The most distinctive feature of this site is a tryptophan, the only one the binder meets, on a target helix lined with histidine, arginine, glutamine and phenylalanine. The target is the CinA C-terminal domain-containing protein, from bacteria, and the binder is a minibinder of 78 residues. Nothing here is measured: the structures are computed, and each change is judged by how a structure prediction model rates the variant's interface.

Target sequence: MLTEKLQKLVEDLSVKLKARGWKLVTAESCTGGGLGFWLTSIPGSSEWFDRGYITYSNNAKIEMLGISFHLLERYGAVSEQVVVEMAENALAQSSVHASIAITGIAGPDGGTSEKPVGYTWIAVAGSGLKTHSECHVFPGDRAWIREQAIFRAIHQLFLMI

Starting binder sequence: SAEELVEAIDGAEDDPDLTDEQLEDLLENARDNPQGAINLLIIYYGSSELDPDDFDYEDPEVLAAIERLIAELERRLQ

Folding the sequences together gives this model.
Amino acid sequence: MLTEKLQKLVEDLSVKLKARGWKLVTAESCTGGGLGFWLTSIPGSSEWFDRGYITYSNNAKIEMLGISFHLLERYGAVSEQVVVEMAENALAQSSVHASIAITGIAGPDGGTSEKPVGYTWIAVAGSGLKTHSECHVFPGDRAWIREQAIFRAIHQLFLMI
Amino acid sequence: SAEELVEAIDGAEDDPDLTDEQLEDLLENARDNPQGAINLLIIYYGSSELDPDDFDYEDPEVLAAIERLIAELERRLQ
């Protein structure tokens, strides 16, 4: 359980966001709202957290974030192309300053040899920043995979600003 | 760099915020998933300056540093 580590990291990110006057939007799939839950777990988060999109299905990705049907069909929901579009479109729709997107395979089912359980794409976008994307295969069970993805995503934004 | 990774391991306090079960799970996967091992090193030692995406996982020096991490974790389980 990463509770203390996540809270500390969120506190540290909040200092950077407040110093810039920045607000943050999220786009989640496999984490199911957990990213937003941890980001809002500290007091005062309304000063820098704007909103979260929980785009759990492909239809939700299309309808809520305008994700390209073509990209979903060609590359799948767990792909660099889709996660980058999730981050960039969430940012554009919300008119805020930073975004974090996560899509992945939390398991225990749904993995393949090419995209095993734990296979996760993360994207971070922001004003004046080149959009960053990265891929991981997080170990462990469903809960552990989701916690690691959340921690890494927050940490990546923290490193970029 | 591999040197930064080794310094993070050597400079860390000895009280990990992981259970024995979590440490064993890390050890079982570390050689086959070096990026996953670095992810947990960052969480475990609280090193906010390291970025797992900056390492070349084909670099022998990085792989040697990961073997050092594995050896240190094995020692702590005893």

The tryptophan is W144 of the target. In the starting design, the binder's helix 3 runs across this region. L40 rests against W144, I42 against the target's H155, and I43 against the target's L2 and F151. Near the start of that helix, the side chain of Q35 hydrogen-bonds to the target's H136 and to the backbone of C135, while N39 also bonds to H136. Before the helix, N33 bonds to the backbone of V137, and N29 on helix 2 lies against P139. After the helix comes a loop, where the backbone of S48 bonds to H155, D51 forms a salt bridge with R152 and D53 sits beside E134. This design is the first baseline.

## L50E

L50 sits in the binder's loop after helix 3. What happens when L50E replaces this greasy side chain with a charged one?

The change is predicted to be damaging, and the baseline stays as it is. L50 makes only light contact with the target's H155 and L159. With E50, the model finds no placement it trusts, so no new contacts can be read. A likely reason is that a negative charge is poorly suited to a spot beside the greasy L159.

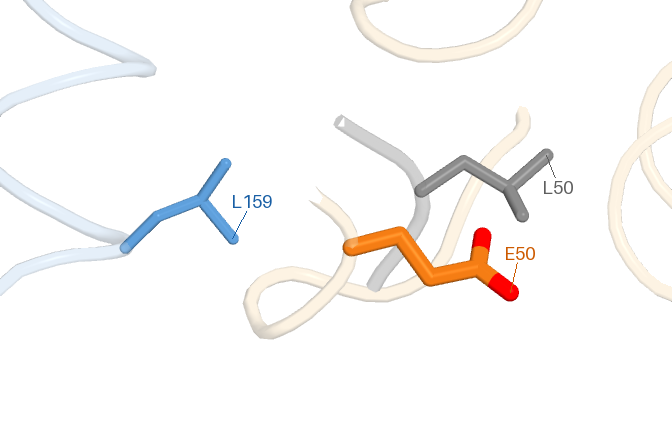
Close-up of L50E laid onto the earlier design's pose, with the old side chain in gray, the new one in orange and the target's L159 in blue. In every panel, a dashed line is a polar contact in that particular model; only those that persist from model to model count as bonds in the text.

## Q35S

Q35 lies near the start of helix 3. Can a smaller polar residue do its job, as in Q35S?

Predicted binding is reduced, so glutamine stays in the baseline. Q35 has a double role: its side chain bonds to H136 and to the backbone of C135, and it also lies against H136. The serine variant has no dependable pose. Serine is still polar but much shorter, so it probably cannot cover the same ground.

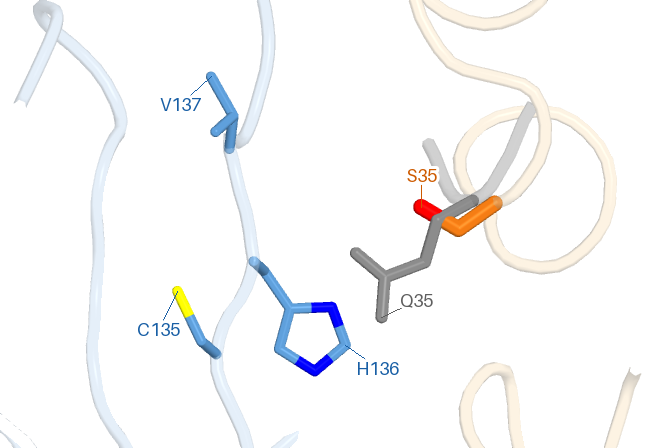
Close-up of Q35S laid onto the earlier design's pose, with the target's C135, H136 and V137.

## N33W, Q35Y and I42H

This candidate makes three changes together: N33W in the loop before helix 3, Q35Y near the start of that helix, and I42H further along it. Do larger or more aromatic side chains suit this stretch?

The combination is computed to be unfavorable, and none of it is kept. In the baseline, N33 bonds to the backbone of V137, Q35 holds H136 and the backbone of C135, and I42 rests against H155. The model is not confident in any replacement contact. The changes may cost the polar bonds made by N33 and Q35, but the trio cannot show which change does the harm.

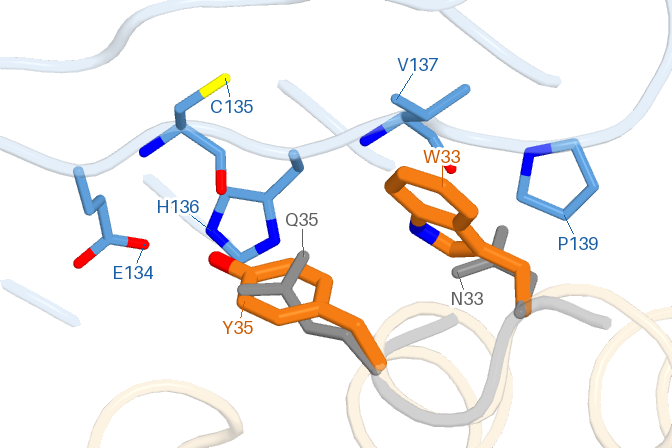
Close-up of Q35Y and N33W laid onto the earlier design's pose, with the target's E134, C135, H136, V137 and P139.

## Q22E and L40F

Here Q22E, on helix 2, is paired with L40F, on helix 3 facing the target's tryptophan. Would an aromatic ring be a better partner for W144 than leucine?

Predicted affinity decreases for the pair, and the baseline is unchanged. Q22 has no lasting contact with the target at this stage, whereas L40 lies directly against W144. The variant's pose is too uncertain to show where F40 goes. Phenylalanine is bulkier than leucine and may not fit the same space, though Q22E could also contribute.

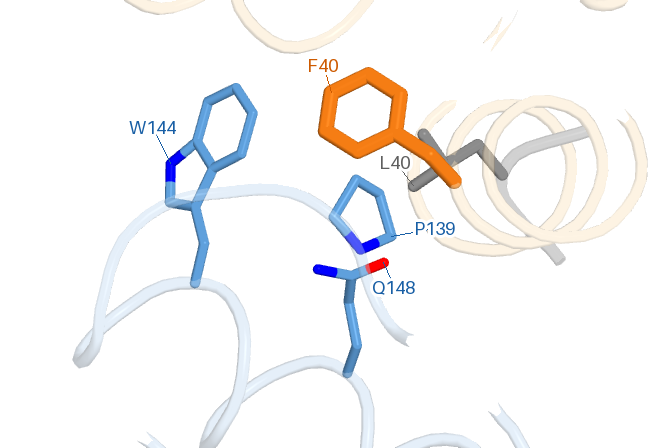
Close-up of L40F, with the target's P139, W144 and Q148.

## D17Q, L18K and S47D

Three loop changes arrive together: D17Q and L18K ahead of helix 2, and S47D just after helix 3. Does altering the charge around the edge of the interface matter?

Predicted binding is unchanged, and the baseline is kept without these changes. D17 and L18 have no lasting contact with the target, and S47 only grazes H155. Afterward, Q17 still makes none, K18 comes lightly against M1, and D47 loses the slight touch on H155. Elsewhere, the binder's L40 reaches P139 and Y44 settles against W144. Residues with so little contact to lose probably have little influence.

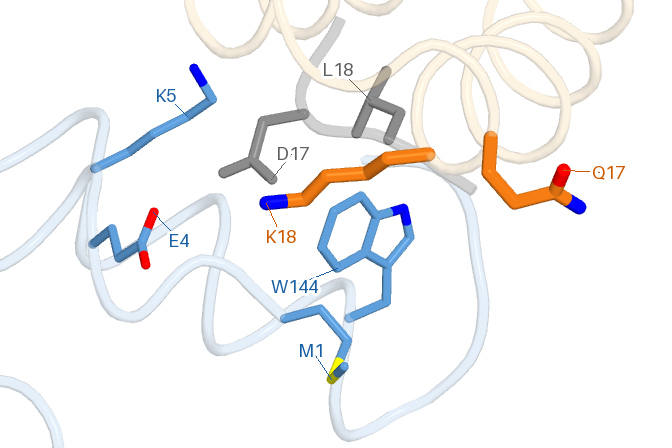
Close-up of L18K and D17Q, with the target's M1, E4, K5 and W144.

## I43K

I43 is in the middle of helix 3. What if I43K puts a positive charge there?

The change is predicted to be damaging, and isoleucine stays. I43 nestles against two greasy target residues, L2 and F151. The lysine variant gives no reliable pose, so its contacts are unknown. The likely problem is a charged group facing a greasy pocket wall, with the target's own positively charged K5 also in the neighborhood.

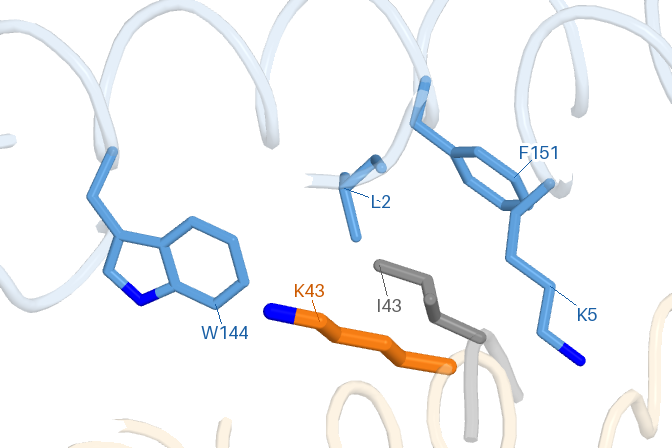
Close-up of I43K laid onto the earlier design's pose, with the target's L2, K5, W144 and F151.

## L40I and I43V

Now both helix 3 positions stay greasy but change shape: L40I and I43V. Is keeping the character of the side chain enough?

The pair is predicted to be tolerated, with no real gain or loss, so the baseline remains. V43 still rests against L2 and F151, as I43 does. I40, however, has no lasting contact, where L40 meets W144. The whole pose shifts: Q22 and L26 now cover W144 and D17 touches M1, while N33 loses its bond to V137 and Q35 loses its bond to C135 and its packing on H136. The new contacts may offset the old ones.

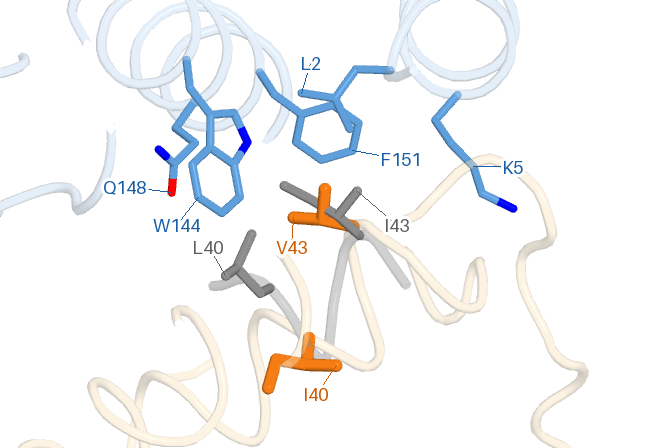
Close-up of I43V and L40I, with the target's L2, K5, W144, Q148 and F151.

## Q22K, N39S and I43V

I43V returns, this time with Q22K on helix 2 and N39S on helix 3. How does this set compare with the same baseline?

It is computed to be unfavorable, and nothing is carried forward. N39 bonds to the target's H136, I43 lies against L2 and F151, and Q22 has no steady partner. The model does not settle on a pose for the variant. I43V is also part of the tolerated pair above, which makes it a less obvious culprit. Serine is shorter than asparagine and may lose the bond to H136, but Q22K is not ruled out.

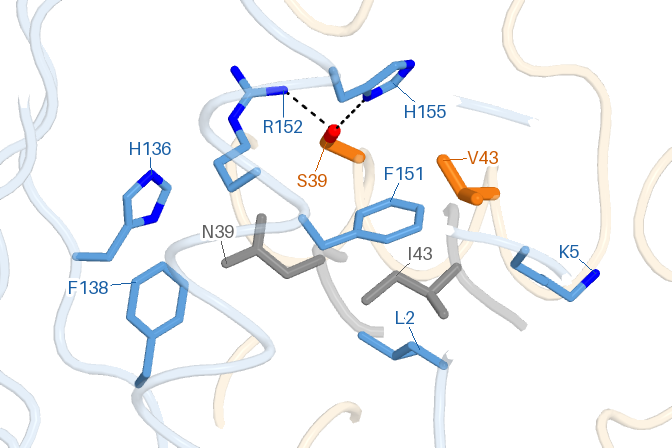
Close-up of I43V and N39S, with the target's L2, K5, H136, F138, F151, R152 and H155.

## S48Y

S48 is in the loop just after helix 3, where its backbone bonds to H155. What does a large aromatic side chain do here, as in S48Y?

Predicted binding is improved, and S48Y joins the baseline. The backbone bond to H155 survives, and the new side chain lies against the target's K8, L9, H155 and F158 and bonds to D12. The pose moves as well: D15 forms a salt bridge with K5, and L18 and Q22 come against W144. In exchange, N33 loses its bond to V137, and Q35 loses its bond to C135 and its packing on H136. The simplest inference is that a large side chain fills space that the small serine leaves open.

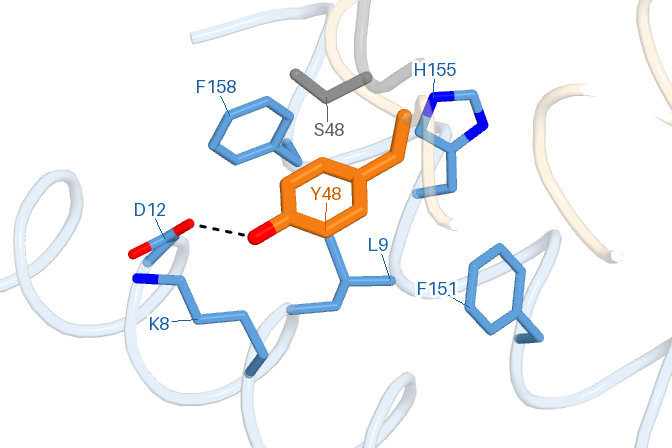
Close-up of S48Y, with the target's K8, L9, D12, F151, H155 and F158.

## Q22M, E49W and D51Y

With Y48 in place, three more positions change: Q22M on helix 2, and E49W and D51Y in the loop after helix 3. Does more greasy and aromatic surface keep helping?

Predicted affinity decreases sharply, and the baseline keeps Q22, E49 and D51. In that baseline, Q22 rests on W144, D51 on L159, and E49 only brushes L159. None of the replacements can be placed with confidence. Two bulky rings close together in one loop may be too much to fit, but the set does not show which change is responsible.

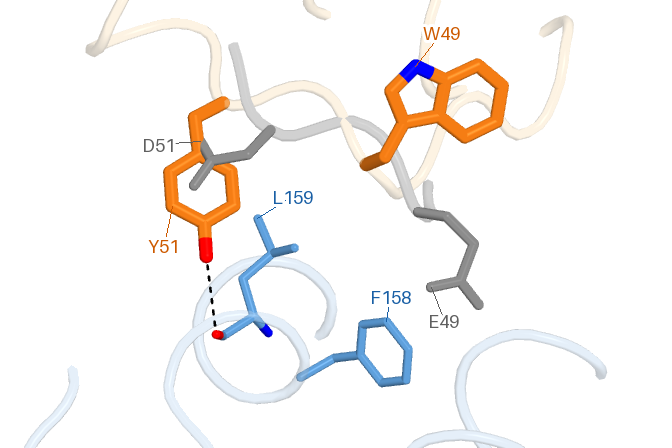
Close-up of D51Y and E49W, with the target's F158 and L159.

## D17E and Y45R

D17E lengthens an acid in the loop before helix 2, while Y45R puts a positive charge on helix 3. Can the interface absorb both?

The pair is predicted to be severely damaging, and it is dropped. The backbone of D17 bonds to the backbone of the target's M1, although its acid sits near E4, which has the same charge. Y45 only lightly meets K5. The variant has no trustworthy pose. Arginine near the positively charged K5 is a plausible source of trouble, but D17E comes with it, so the blame stays shared.

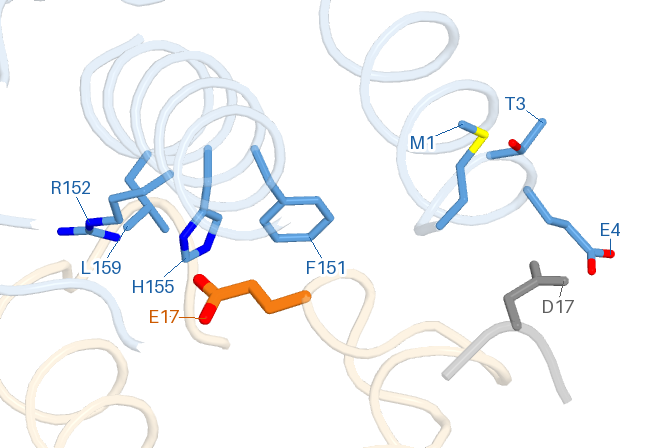
Close-up of D17E laid onto the earlier design's pose, with the target's M1, T3, E4, F151, R152, H155 and L159.

## I42V

I42, on helix 3, now touches both F151 and H155. Does it matter if I42V trims it slightly?

Predicted binding is essentially the same, so the baseline keeps isoleucine. V42 rests against the same two target residues, F151 and H155. Valine is a little smaller but just as greasy, which probably explains why so little changes.

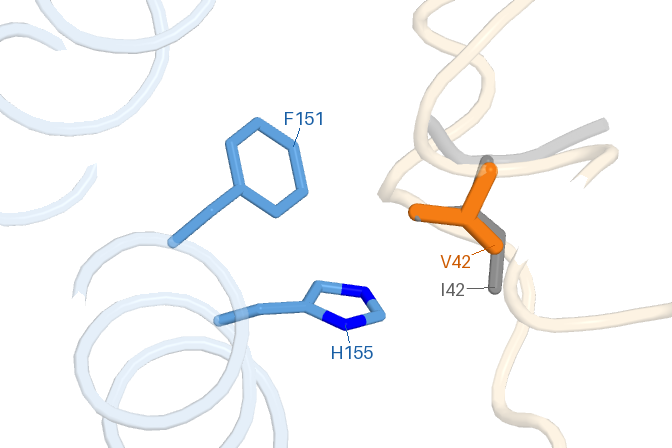
Close-up of I42V, with the target's F151 and H155.

## I42W

If a slightly smaller side chain is possible at this position, what about a much larger one, I42W?

This change is computed to be unfavorable, and I42 remains. The isoleucine lies against F151 and H155, but the tryptophan variant yields no confident placement. Tryptophan could in principle stack with aromatic neighbors, so its size is the likelier obstacle.

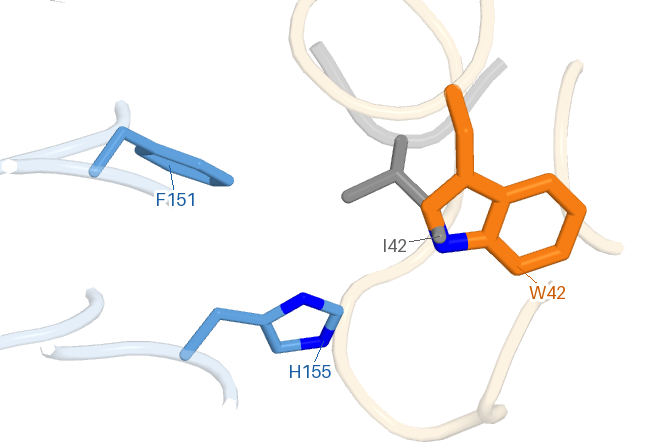
Close-up of I42W, with the target's F151 and H155.

## Y45S and L63Q

Y45S shrinks a side chain on helix 3, and L63Q swaps a greasy residue for a polar one on helix 4. Can changes with so little to do at the interface alter the prediction?

The pair is predicted to be advantageous, and both changes enter the baseline. Y45 has only a faint contact with K5, and S45 has no lasting one. Position 63 has no steady target contact before or after. The contacts therefore do not account for the gain, and the two changes cannot be separated.

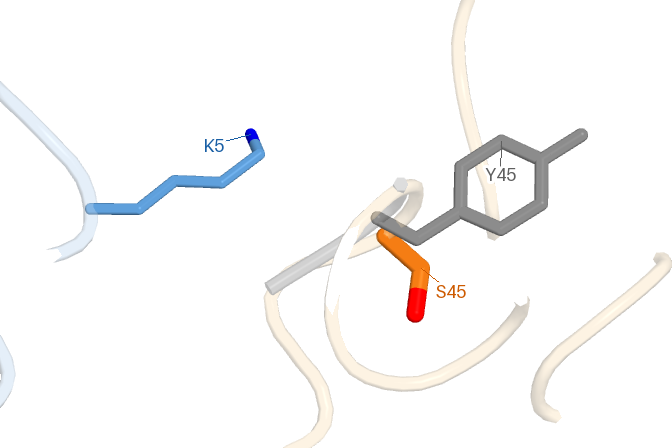
Close-up of Y45S, with the target's K5.

## I42V, E49D and L73G

I42V comes back, now joined by E49D in the loop after helix 3 and L73G on helix 4. Does the trio behave differently from I42V alone?

Predicted binding is improved, and all three changes are carried forward. Position 42 moves from H155 to F151, D49 still only brushes L159, and position 73 has no steady contact either way. Elsewhere, N39 regains its bond to H136 and D53 comes against E134, while Y48 leaves K8 and P52 leaves R152. I42V alone makes no clear difference on an earlier baseline, but that does not assign the credit here, and the contacts leave the cause open.

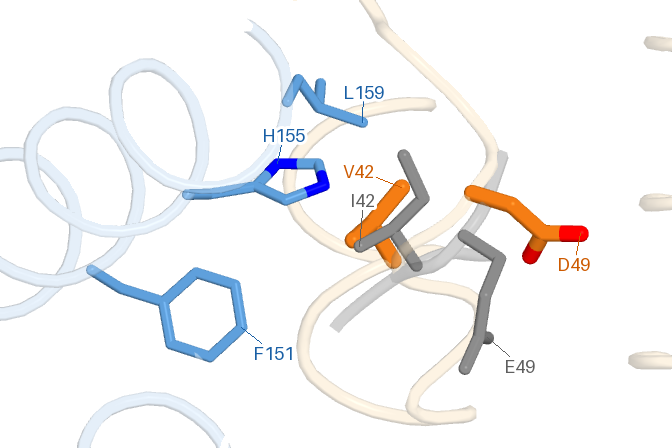
Close-up of I42V and E49D, with the target's F151, H155 and L159.

## D51E

D51 is an acid in the loop after helix 3. Is the slightly longer acid of D51E just as good?

Predicted affinity decreases, and aspartate stays. D51 forms a salt bridge with R152 and rests on L159. E51 keeps L159 and gains a bond to Q156, but it loses the salt bridge and comes near E134, which carries the same negative charge. That repulsion may outweigh the new bond.

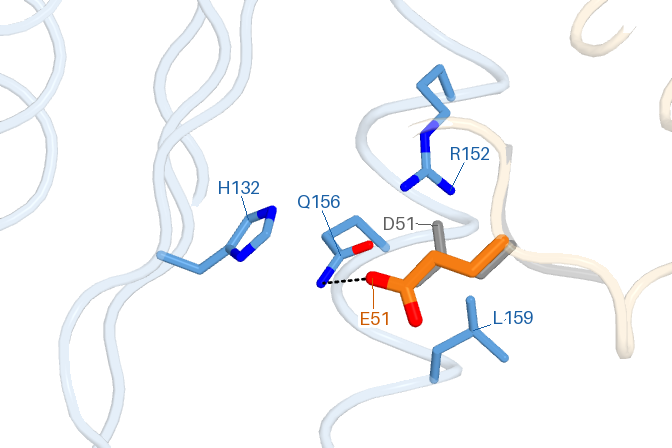
Close-up of D51E, with the target's H132, R152, Q156 and L159.

## L40A, P52E and D53T

This candidate combines L40A on helix 3 with P52E and D53T in the loop after it. Can a new acid at position 52 make up for smaller or uncharged neighbors?

The set is predicted to be strongly damaging, and the baseline is untouched. L40 covers W144 and Q148, but A40 has no lasting contact. E52 does form a salt bridge with R152, though it also sits near the like-charged E134, and T53 no longer rests against E134. N33 and N39 lose their bonds to V137 and H136 as well. Alanine's small size probably leaves W144 less well covered, but the three changes are not separated.

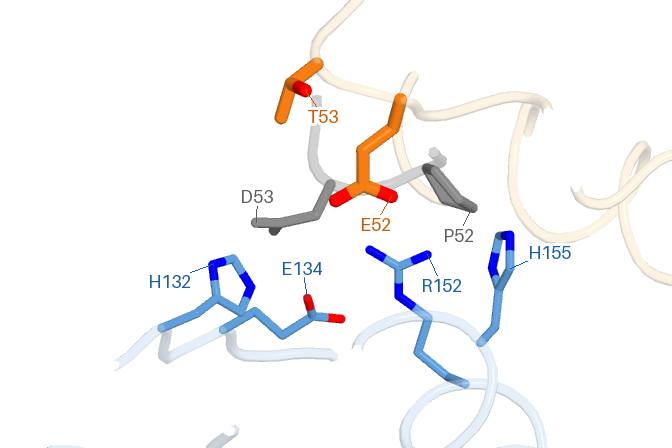
Close-up of P52E and D53T, with the target's H132, E134, R152 and H155.

## Y48I

Y48 now lies against L9 and F151 and bonds to the backbone of K5. Does the position need an aromatic, polar-tipped side chain, or will the plain greasy one of Y48I serve?

Predicted binding is improved, and I48 replaces Y48 in the baseline. The bond to K5 disappears, but the backbone bond to H155 remains, and I48 lies against L9, H155 and F158. Elsewhere, I43 gives up its contact with L2. Isoleucine probably suits this spot because it is wholly greasy, like L9 and F158.

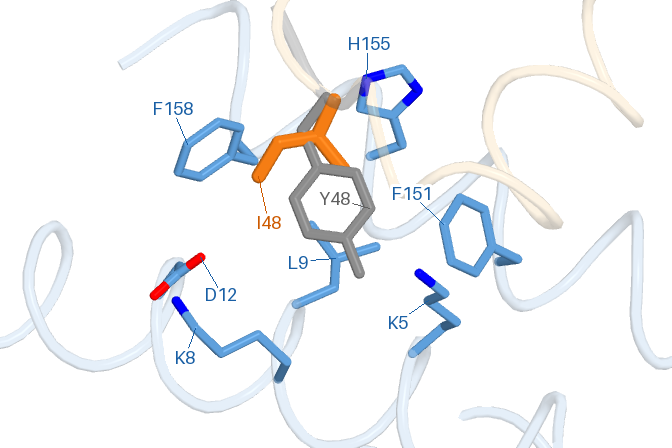
Close-up of Y48I, with the target's K5, K8, L9, D12, F151, H155 and F158.

## D51E beside I48

The neighborhood of position 51 has changed, with I48 nearby. Does D51E fare any differently now?

The change is again predicted to be damaging, and D51 stays. This time E51 keeps both the salt bridge with R152 and the contact with L159, so losing that bridge cannot be the whole story. P52 gains a contact with R152, while I48 loses H155. As before, the longer acid comes close to E134, and like charges there remain a reasonable, unproven explanation.

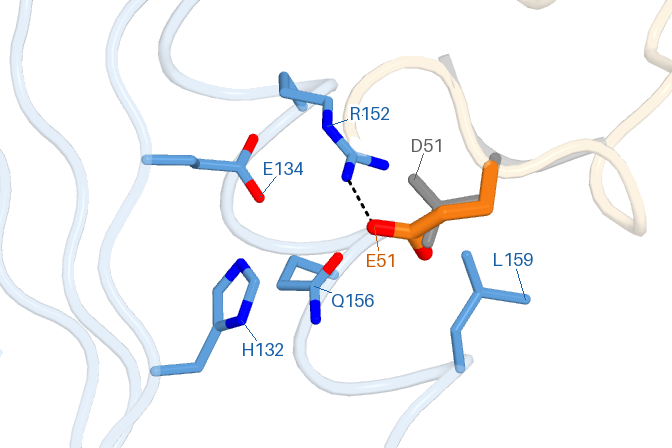
Close-up of D51E, with the target's H132, E134, R152, Q156 and L159.

## The best design

The best design is the baseline after Y48I. Compared with the start, it carries I42V, Y45S, S48I, E49D, L63Q and L73G, and its predicted binding is greatly improved.

Best binder sequence: SAEELVEAIDGAEDDPDLTDEQLEDLLENARDNPQGAINLLVIYSGSIDLDPDDFDYEDPEVQAAIERLIAEGERRLQ

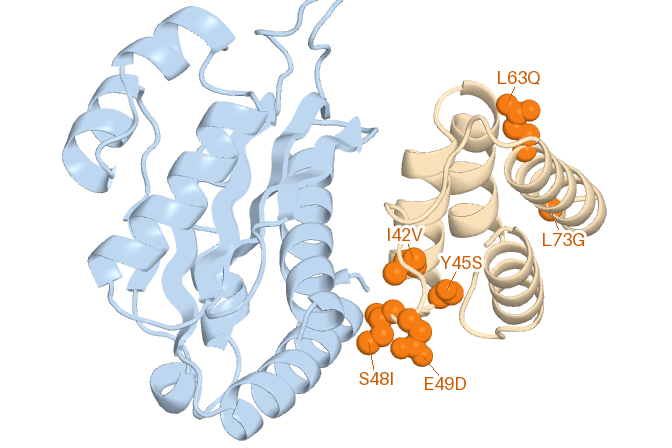
The whole final complex, with the target in pale blue, the binder in pale orange and the side chains that differ from the start shown as orange spheres.

## What this target wants from a binder

The predictions favor a greasy face on helix 3, set against the target's W144, Q148 and F151. Position 43 favors a greasy side chain: lysine alone is unfavorable, while valine is tolerated alongside L40I. Position 42 suits isoleucine or valine, and tryptophan is too much. At position 40, leucine remains the best choice seen. Isoleucine is tolerated in company, and phenylalanine and alanine appear only in losing combinations, so their own effects are uncertain.

Around H136, the predictions favor polar side chains with enough reach. Q35 is the clearest case, since serine alone is unfavorable. N33 and N39 make similar bonds in the best design, but they are only ever changed alongside other residues.

In the loop after helix 3, position 48 rewards a large side chain with greasy surface: tyrosine improves on serine, and isoleucine improves on tyrosine. Position 50 is better greasy than negatively charged. Position 51 favors aspartate, which pairs with R152, and glutamate is unfavorable on both baselines tried.

The main things to avoid are charges facing greasy target residues, oversized side chains at position 42, and a longer acid at position 51, near E134. The benefits of Y45S, L63Q, E49D and L73G are less certain guides, because they come in groups and the contacts do not explain them.